The binder covers a mostly helical patch of large ribosomal subunit protein uL22, where nonpolar side chains lie among serines and charged residues. It is a minibinder of 66 residues that meets this patch with its second and third helices and the loop between them.

The target sequence: MLVNRRYTAKGKNLPSSPKKVRPIADNIRGESYIKAIAVLCSMPNKGAKLLEKVVKSAASNAMYHNKNLSEDMIFVKTVMVDDGRRRKKIWPRARGRADRLVNRNCHIFVEVDEKKDIKG

The starting binder: MSYEEAFREARRFIRRYPGTEDARMLEGYLKAARRFRENVKSPRSRRRALRELVEALEEYRRRQRQ

Co-folded model of the target and the binder:
Amino acid sequence: MLVNRRYTAKGKNLPSSPKKVRPIADNIRGESYIKAIAVLCSMPNKGAKLLEKVVKSAASNAMYHNKNLSEDMIFVKTVMVDDGRRRKKIWPRARGRADRLVNRNCHIFVEVDEKKDIKG
Amino acid sequence: MSYEEAFREARRFIRRYPGTEDARMLEGYLKAARRFRENVKSPRSRRRALRELVEALEEYRRRQRQ
Repeated sequence: MLVNRRYTAKGKNLPSSPKKVRPIADNIRGESYIKAIAVLCSMPNKGAKLLEKVVKSAASNAMYHNKNLSEDMIFVKTVMVDDGRRRKKIWPRARGRADRLVNRNCHIFVEVDEKKDIKG
Repeated sequence: MSYEEAFREARRFIRRYPGTEDARMLEGYLKAARRFRENVKSPRSRRRALRELVEALEEYRRRQRQ
């Protein structure tokens, strides 16, 4: 069922781990868009900045498709953080196993929706 | 409370309690409110962002007094 994809945005293979991003996503799930942005702006880490960009994209898409929407009418309905593509690369010339670099990427999916609360 | 008053009060709190988590969080609300004032057309959306800042300021003041 593919309804309301207009109010969504996705970031694929973003350079932050799901383990780092999921707690951040939990802080904003269900919150108003404006509060979500404030919370994300308060966090000094890359995962929060990446999530903020995806949230803004979802809100922008919603307002583009529904010109009657404004930021105060939007809330964050869904935030999903999935494992991204993992490339476990050991440098071809690398020595020893203590220096394992694991690329931890994530997929971030955000859906926003219109709030039904009147008067803001 | 106006934008200018709220911004002034938030900056005063941040200066008074440097390095605290409350000050860092409030700085985020301040940045968001400023960004919405500058970039958002809807007066209602701008007022909501201001309200979120004011509510955070009041909560953090209460926490620091206790």

All structures and outcomes here are computed, with effects on binding judged from predicted complexes rather than measured.

At the start, binder Tyr29 and Ala32 rest against target Ala38, while binder Phe36 lies against target Tyr33, Ile34, Ile37 and Glu71. Binder Val40, Arg44, Ser45 and Arg48 gather around the target's acidic pair, Glu71 and Asp72. Each variant is built on the running best and compared with it.

## Positions 42 and 48

Is p.Ser42Ala/p.Arg48Asp an upgrade? No, it is predicted to be a large downgrade. Binder Ser42, in the loop, only grazes target Ser70, while Arg48 in helix 3 leans on target Ile34 and Asp72. The variant cannot be placed reliably. Repulsion between the new aspartate and target Asp72 is plausible, though neither edit is isolated.

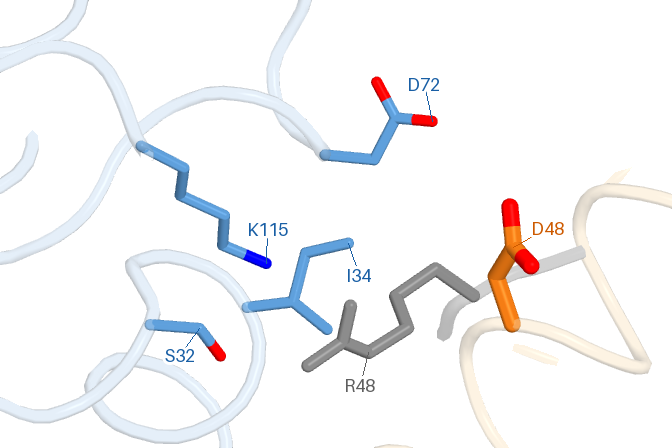
The p.Arg48Asp edit near target Ile34 and Asp72, with the old side chain gray, the new one orange and target residues blue. These views use one predicted model apiece and draw its polar contacts as dashes; a bond that most other predictions lack is treated as absent in the text.

## Position 29

True or false: p.Tyr29Lys would boost the binder's predicted affinity. False; it falls sharply. Tyr29 in helix 2 covers target Ala38, and with lysine no dependable complex emerges. A flexible, charged side chain probably covers that methyl group less well than a ring does.

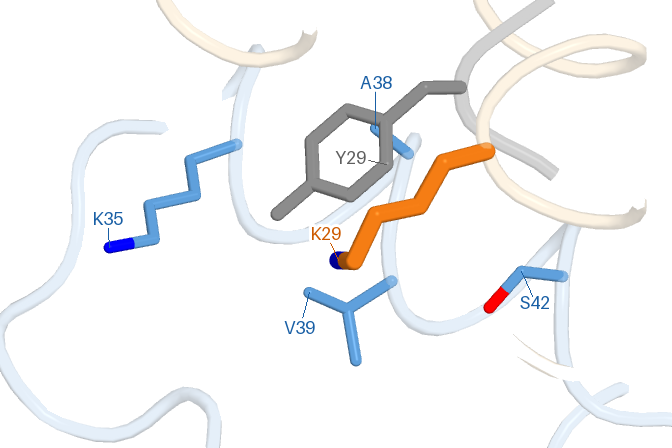
The p.Tyr29Lys edit beside target Lys35, Ala38, Val39 and Ser42.

## Positions 24 and 40

Is it true that p.Arg24Trp/p.Val40Ile would leave binding unaffected? No, predicted binding drops. Binder Arg24 in helix 2 brushes target Ser42, and the binder's loop residue Val40 meets target Glu71. The variant's placement is uncertain; added bulk at either site could be responsible.

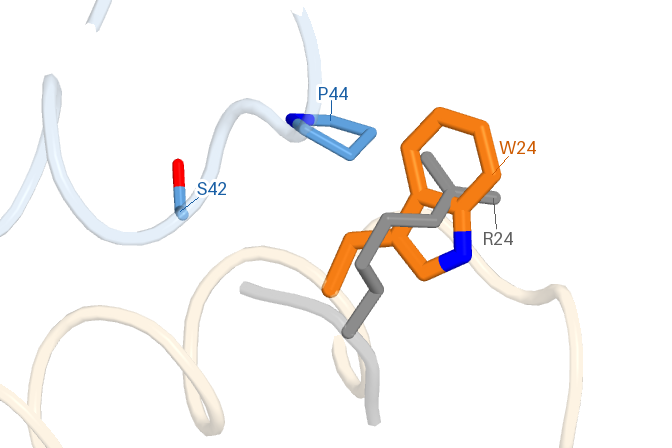
The p.Arg24Trp edit beside target Ser42 and Pro44.

## Position 32

Does p.Ala32Gly reduce the binder's predicted affinity? Yes, it does. Ala32 sits against target Ala38, and the glycine version finds no convincing fit. Glycine removes the contacting methyl group and tends to loosen helices, and either effect might matter.

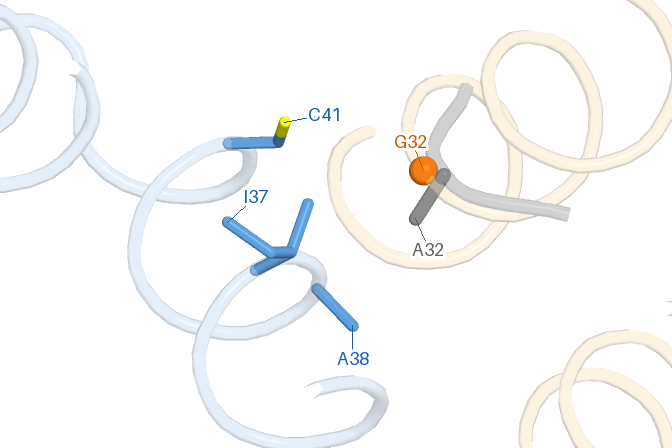
The p.Ala32Gly edit beside target Ile37, Ala38 and Cys41.

## Positions 32 and 48

Is p.Ala32Leu/p.Arg48Phe an upgrade? No, the prediction is a steep downgrade, with no clear binding arrangement. Leucine may crowd target Ala38 where alanine fits. Phenylalanine could cover target Ile34 as arginine does, but offers target Asp72 no polar partner. Either edit could carry the cost.

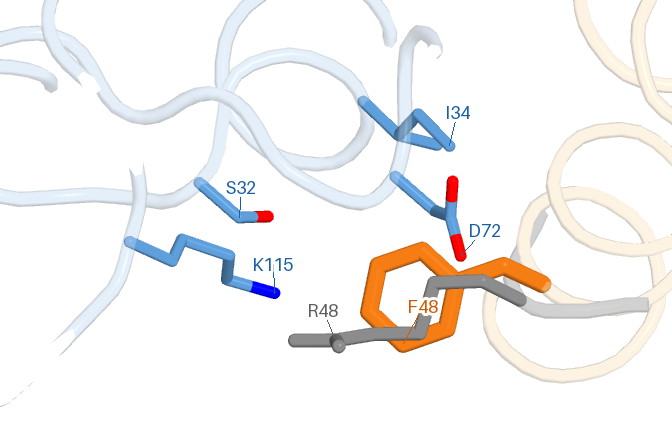
The p.Arg48Phe edit beside target Ile34 and Asp72.

## Positions 36 and 52

True or false: p.Phe36Asn/p.Glu52Lys would boost affinity. False; predicted affinity goes far down, and the complex becomes uncertain. Small, polar asparagine probably cannot replace the ring against target Tyr33, Ile34 and Ile37. Binder Glu52 in helix 3 lightly touches target Lys35, so its charge reversal may also hurt.

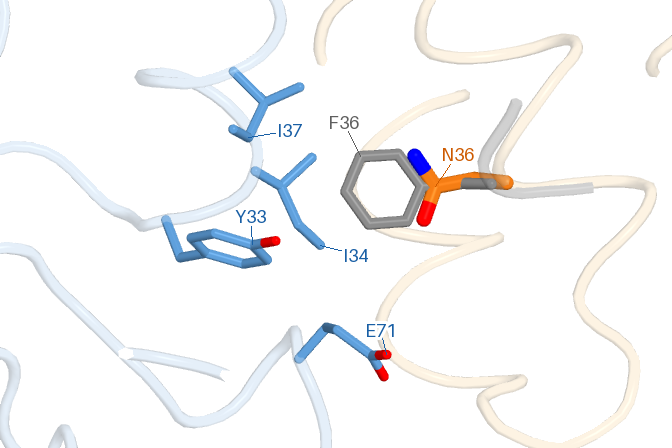
The p.Phe36Asn edit, laid onto the earlier design's pose, beside target Tyr33, Ile34, Ile37 and Glu71.

## Positions 42 and 48

Is it true that p.Ser42Asn/p.Arg48Gln would leave binding unaffected? No, predicted binding rises, and this variant becomes the running best. Binder Asn42 hydrogen bonds to target Ser70, which serine only grazes. Gln48 keeps the contact with target Ile34 but loses Asp72, and binder Ser45 no longer nestles against target Glu71. The new bond or the neutral glutamine may help, but their effects are not separated.

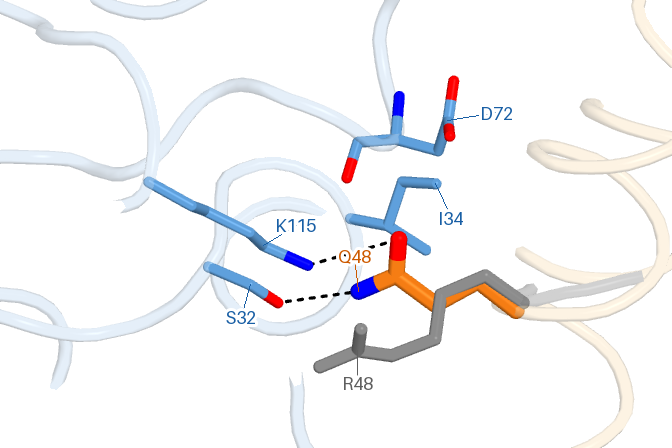
The p.Arg48Gln edit beside target Ile34 and Asp72.

## Positions 28 and 35

Does p.Gly28Leu/p.Arg35Asp reduce predicted affinity? Yes, greatly, leaving no trustworthy placement. Gly28 in helix 2 skims target Ala38, Cys41 and Ser42, where leucine may lack room. Binder Arg35 forms a salt bridge with target Glu52, which aspartate would probably repel.

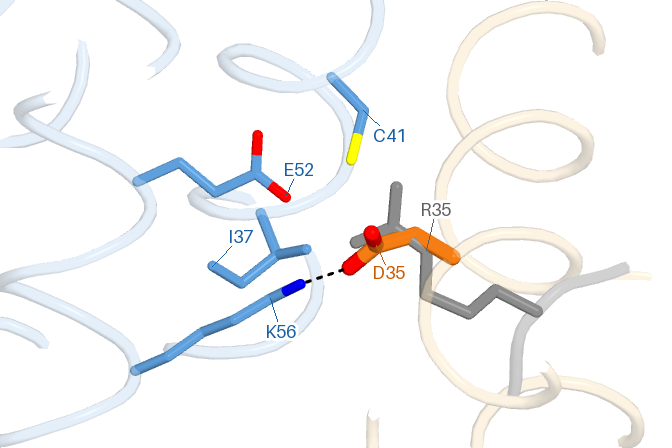
The p.Arg35Asp edit beside target Glu52 and Lys56.

## Position 24

Is p.Arg24Phe an upgrade? No, it is a large predicted downgrade. In the running best, Arg24 hydrogen bonds to the backbone of target Ser42. A phenylalanine side chain cannot donate that bond, which may be why this variant has no settled fit.

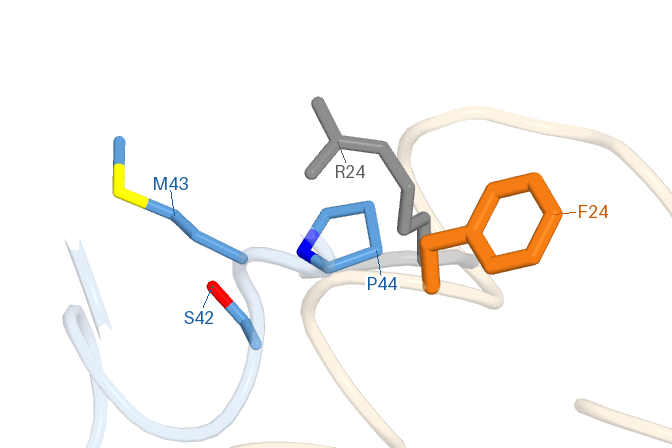
The p.Arg24Phe edit beside target Ser42, Met43 and Pro44.

## Positions 25 and 36

True or false: p.Met25Phe/p.Phe36Tyr would boost affinity. False; computed affinity plunges, and the binder's position is unclear. Met25 in helix 2 lies against target Ser42, where a rigid ring may fit poorly. Tyrosine at 36 would bring a hydroxyl toward target Tyr33, Ile34, Ile37 and Glu71, perhaps without space for it.

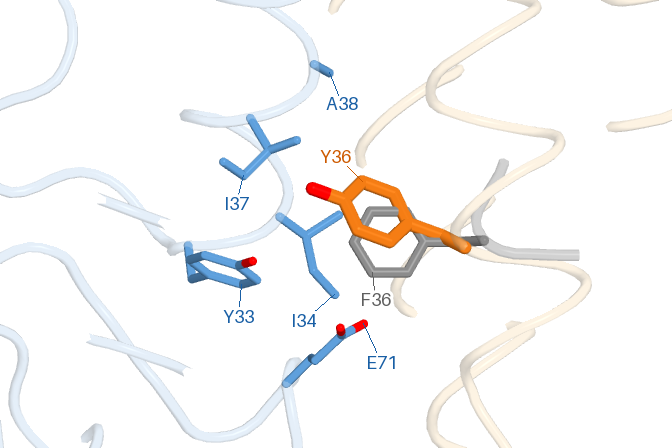
The p.Phe36Tyr edit beside target Tyr33, Ile34, Ile37 and Glu71.

## Position 35

Is it true that p.Arg35Tyr would leave binding unaffected? No, predicted binding rises greatly, making this the running best. Arginine bridges to target Glu52 but also sits near the like charge of target Lys56. Tyrosine instead rests against that lysine, so relief of repulsion and new packing appear to outweigh the lost salt bridge.

Elsewhere, binder Met25 gains contact with target Ala38, and binder Ser45 gains hydrogen bonds to target Glu71. Binder Phe36 eases off target Ile37, and binder Glu52 off target Lys35.

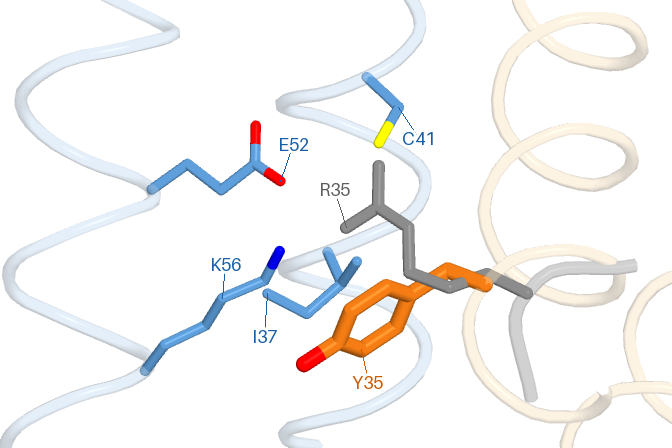
The p.Arg35Tyr edit beside target Glu52 and Lys56.

## Positions 24 and 44

Does p.Arg24Ala/p.Arg44His reduce predicted affinity? Yes, by a wide margin. Ala24 still brushes target Ser42 but loses arginine's faint touch on target Pro44. In helix 3, binder His44 gives up the salt bridge to target Asp72 and finds no lasting contact. Lost reach at either position could contribute.

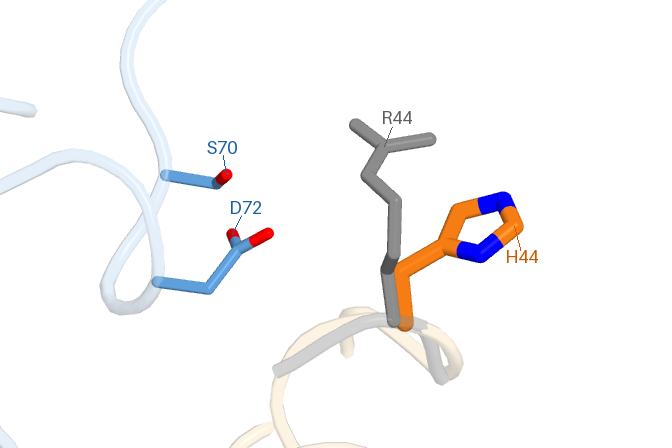
The p.Arg44His edit beside target Ser70 and Asp72.

## Positions 44 and 48

Is p.Arg44Glu/p.Gln48Arg an upgrade? No, the prediction is more of a sidegrade, and it is not kept. Glu44 loses the salt bridge and hardly reaches target Asp72. Arg48 meets target Ile34 and Asp72, as Gln48 now does, but brings positive charge near target Lys115. The bridge from binder position 44 seems dispensable, at least with arginine at 48.

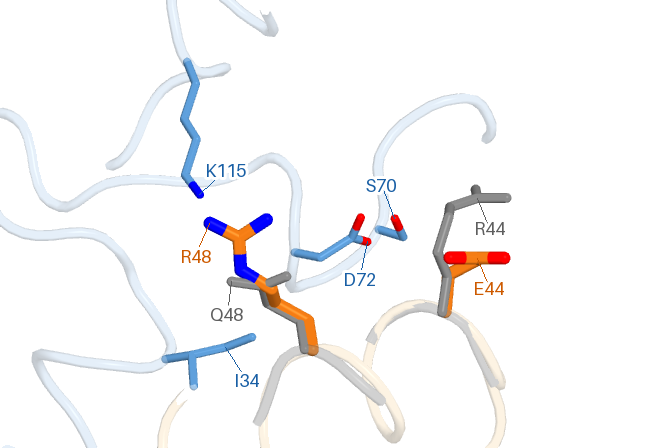
The p.Arg44Glu/p.Gln48Arg edits beside target Ile34, Ser70, Asp72 and Lys115.

## Positions 31 and 49

True or false: p.Lys31Tyr/p.Ala49Leu would boost affinity. False; modelled affinity drops steeply, without a credible complex. Lys31 in helix 2 lies along target Cys41, and Ala49 in helix 3 just reaches target Ile34. Either bulkier replacement might push the binder away.

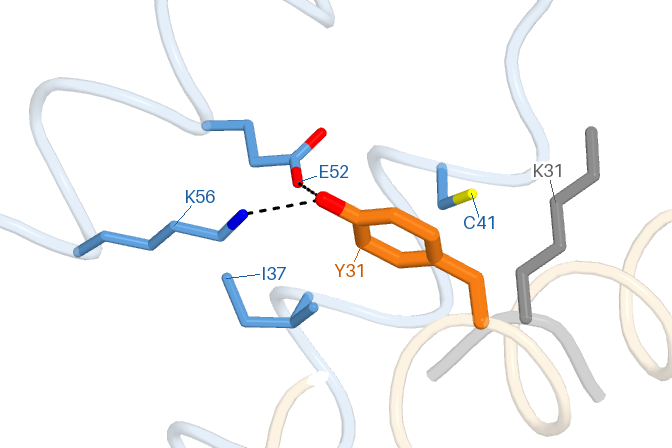
The p.Lys31Tyr edit beside target Ile37, Cys41, Glu52 and Lys56.

## Positions 29 and 42

Is it true that p.Tyr29Gln/p.Asn42Arg would leave binding unaffected? No, predicted binding drops heavily. Where Asn42 now only skims the target, Arg42 presses on target Ser70 and forms a salt bridge with Glu71. Gln29 still contacts target Ala38, but binder Met25 no longer does. The contacts hardly explain so large a loss, though the earlier lysine result points toward the missing ring at 29.

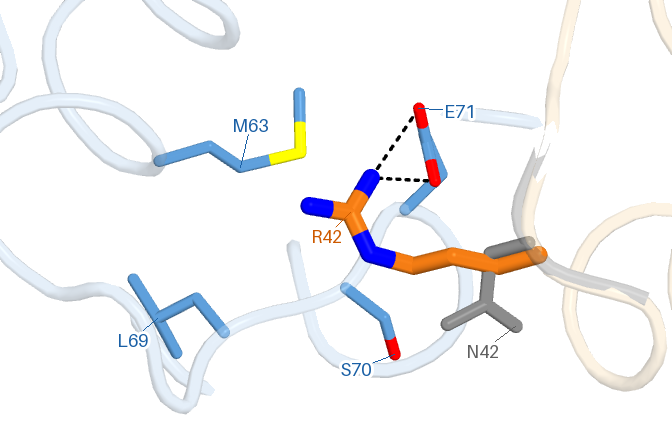
The p.Asn42Arg edit beside target Ser70 and Glu71.

## Positions 18 and 42

Does p.Pro18Ala/p.Asn42Ser reduce predicted affinity? No, it raises it, and both edits enter the running best. Neither proline nor alanine at loop position 18 holds a contact with the target, and the restored Ser42 grazes target Ser70 and Glu71 just as asparagine does. The contacts do not explain this gain.

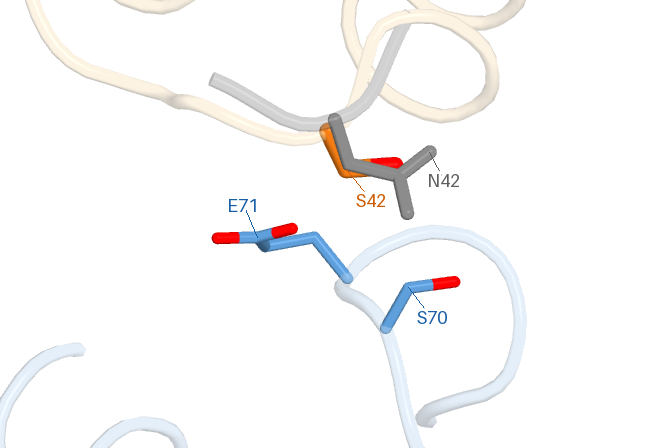
The p.Asn42Ser edit beside target Ser70 and Glu71.

## Position 44

Is p.Arg44Lys an upgrade? No, it is a predicted sidegrade, so arginine stays. In the running best, Arg44 rests against target Asp72. Lysine does too and adds a salt bridge, which suggests that this ion pair is worth little.

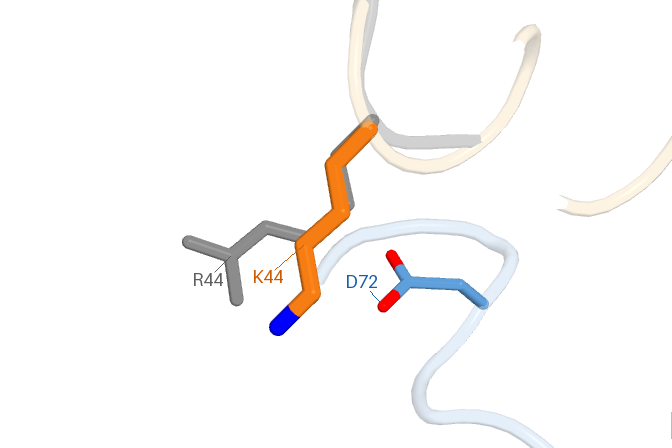
The p.Arg44Lys edit beside target Asp72.

## Positions 29 and 36

True or false: p.Tyr29Asp/p.Phe36Ile would boost affinity. False; expected affinity falls a long way, and no reliable arrangement remains. The edits remove the ring over target Ala38 and the ring against target Tyr33, Ile34 and Glu71. Charged aspartate and branched isoleucine probably cover these surfaces poorly, though their shares of the loss are unknown.

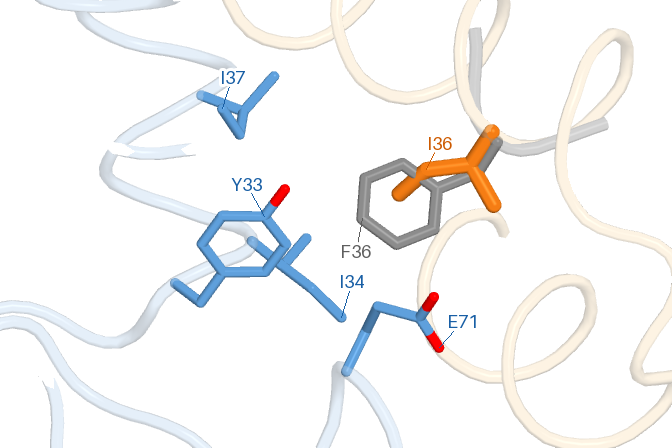
The p.Phe36Ile edit, laid onto the earlier design's pose, beside target Tyr33, Ile34, Ile37 and Glu71.

## What this target wants

The overall best is the variant made by p.Pro18Ala/p.Asn42Ser. With position 42 back to serine, it differs from the start by p.Pro18Ala/p.Arg35Tyr/p.Arg48Gln. It is predicted to bind far better than the start, with a confidently modelled interface.

Its sequence: MSYEEAFREARRFIRRYAGTEDARMLEGYLKAARYFRENVKSPRSRRQALRELVEALEEYRRRQRQ

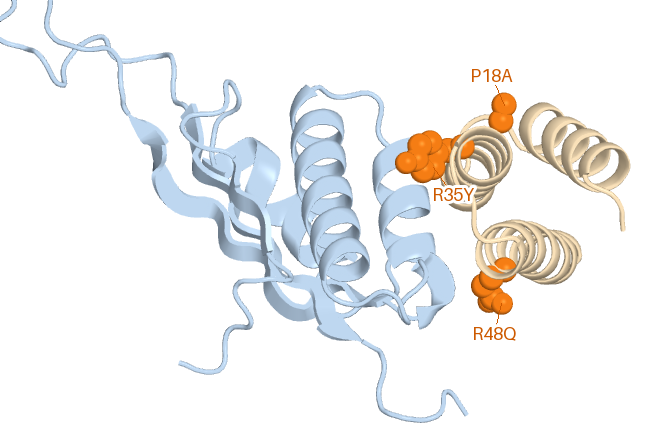
The whole final complex, with the target pale blue, the binder pale orange and side chains that differ from the start as orange spheres.

The predictions favor a binder whose second helix covers the target's nonpolar patch closely: Met25 and Tyr29 over target Ala38, a small Ala32 against target Ile37 and Ala38, and Phe36 against target Tyr33, Ile34 and Glu71. The clearest single gain is a neutral, aromatic Tyr35 beside target Lys56. The same helix retains Arg24, hydrogen bonded to target Ser42, and Lys31 along target Cys41.

Around target Glu71 and Asp72, the favored design offers Val40, a hydrogen-bonding Ser45, arginine at 44 (lysine does about as well) and Gln48, which joins binder Glu52 against target Ile34.

The predictions argue against lysine at binder position 29, glycine at 32 and phenylalanine at 24. Less certainly, because the edits come in pairs, they discourage other polar replacements for Tyr29, replacing Phe36, acidic residues at 35 or 48, and extra bulk at 25, 28, 31, 32 or 49. On this surface, they appear to favor a close fit over additional salt bridges.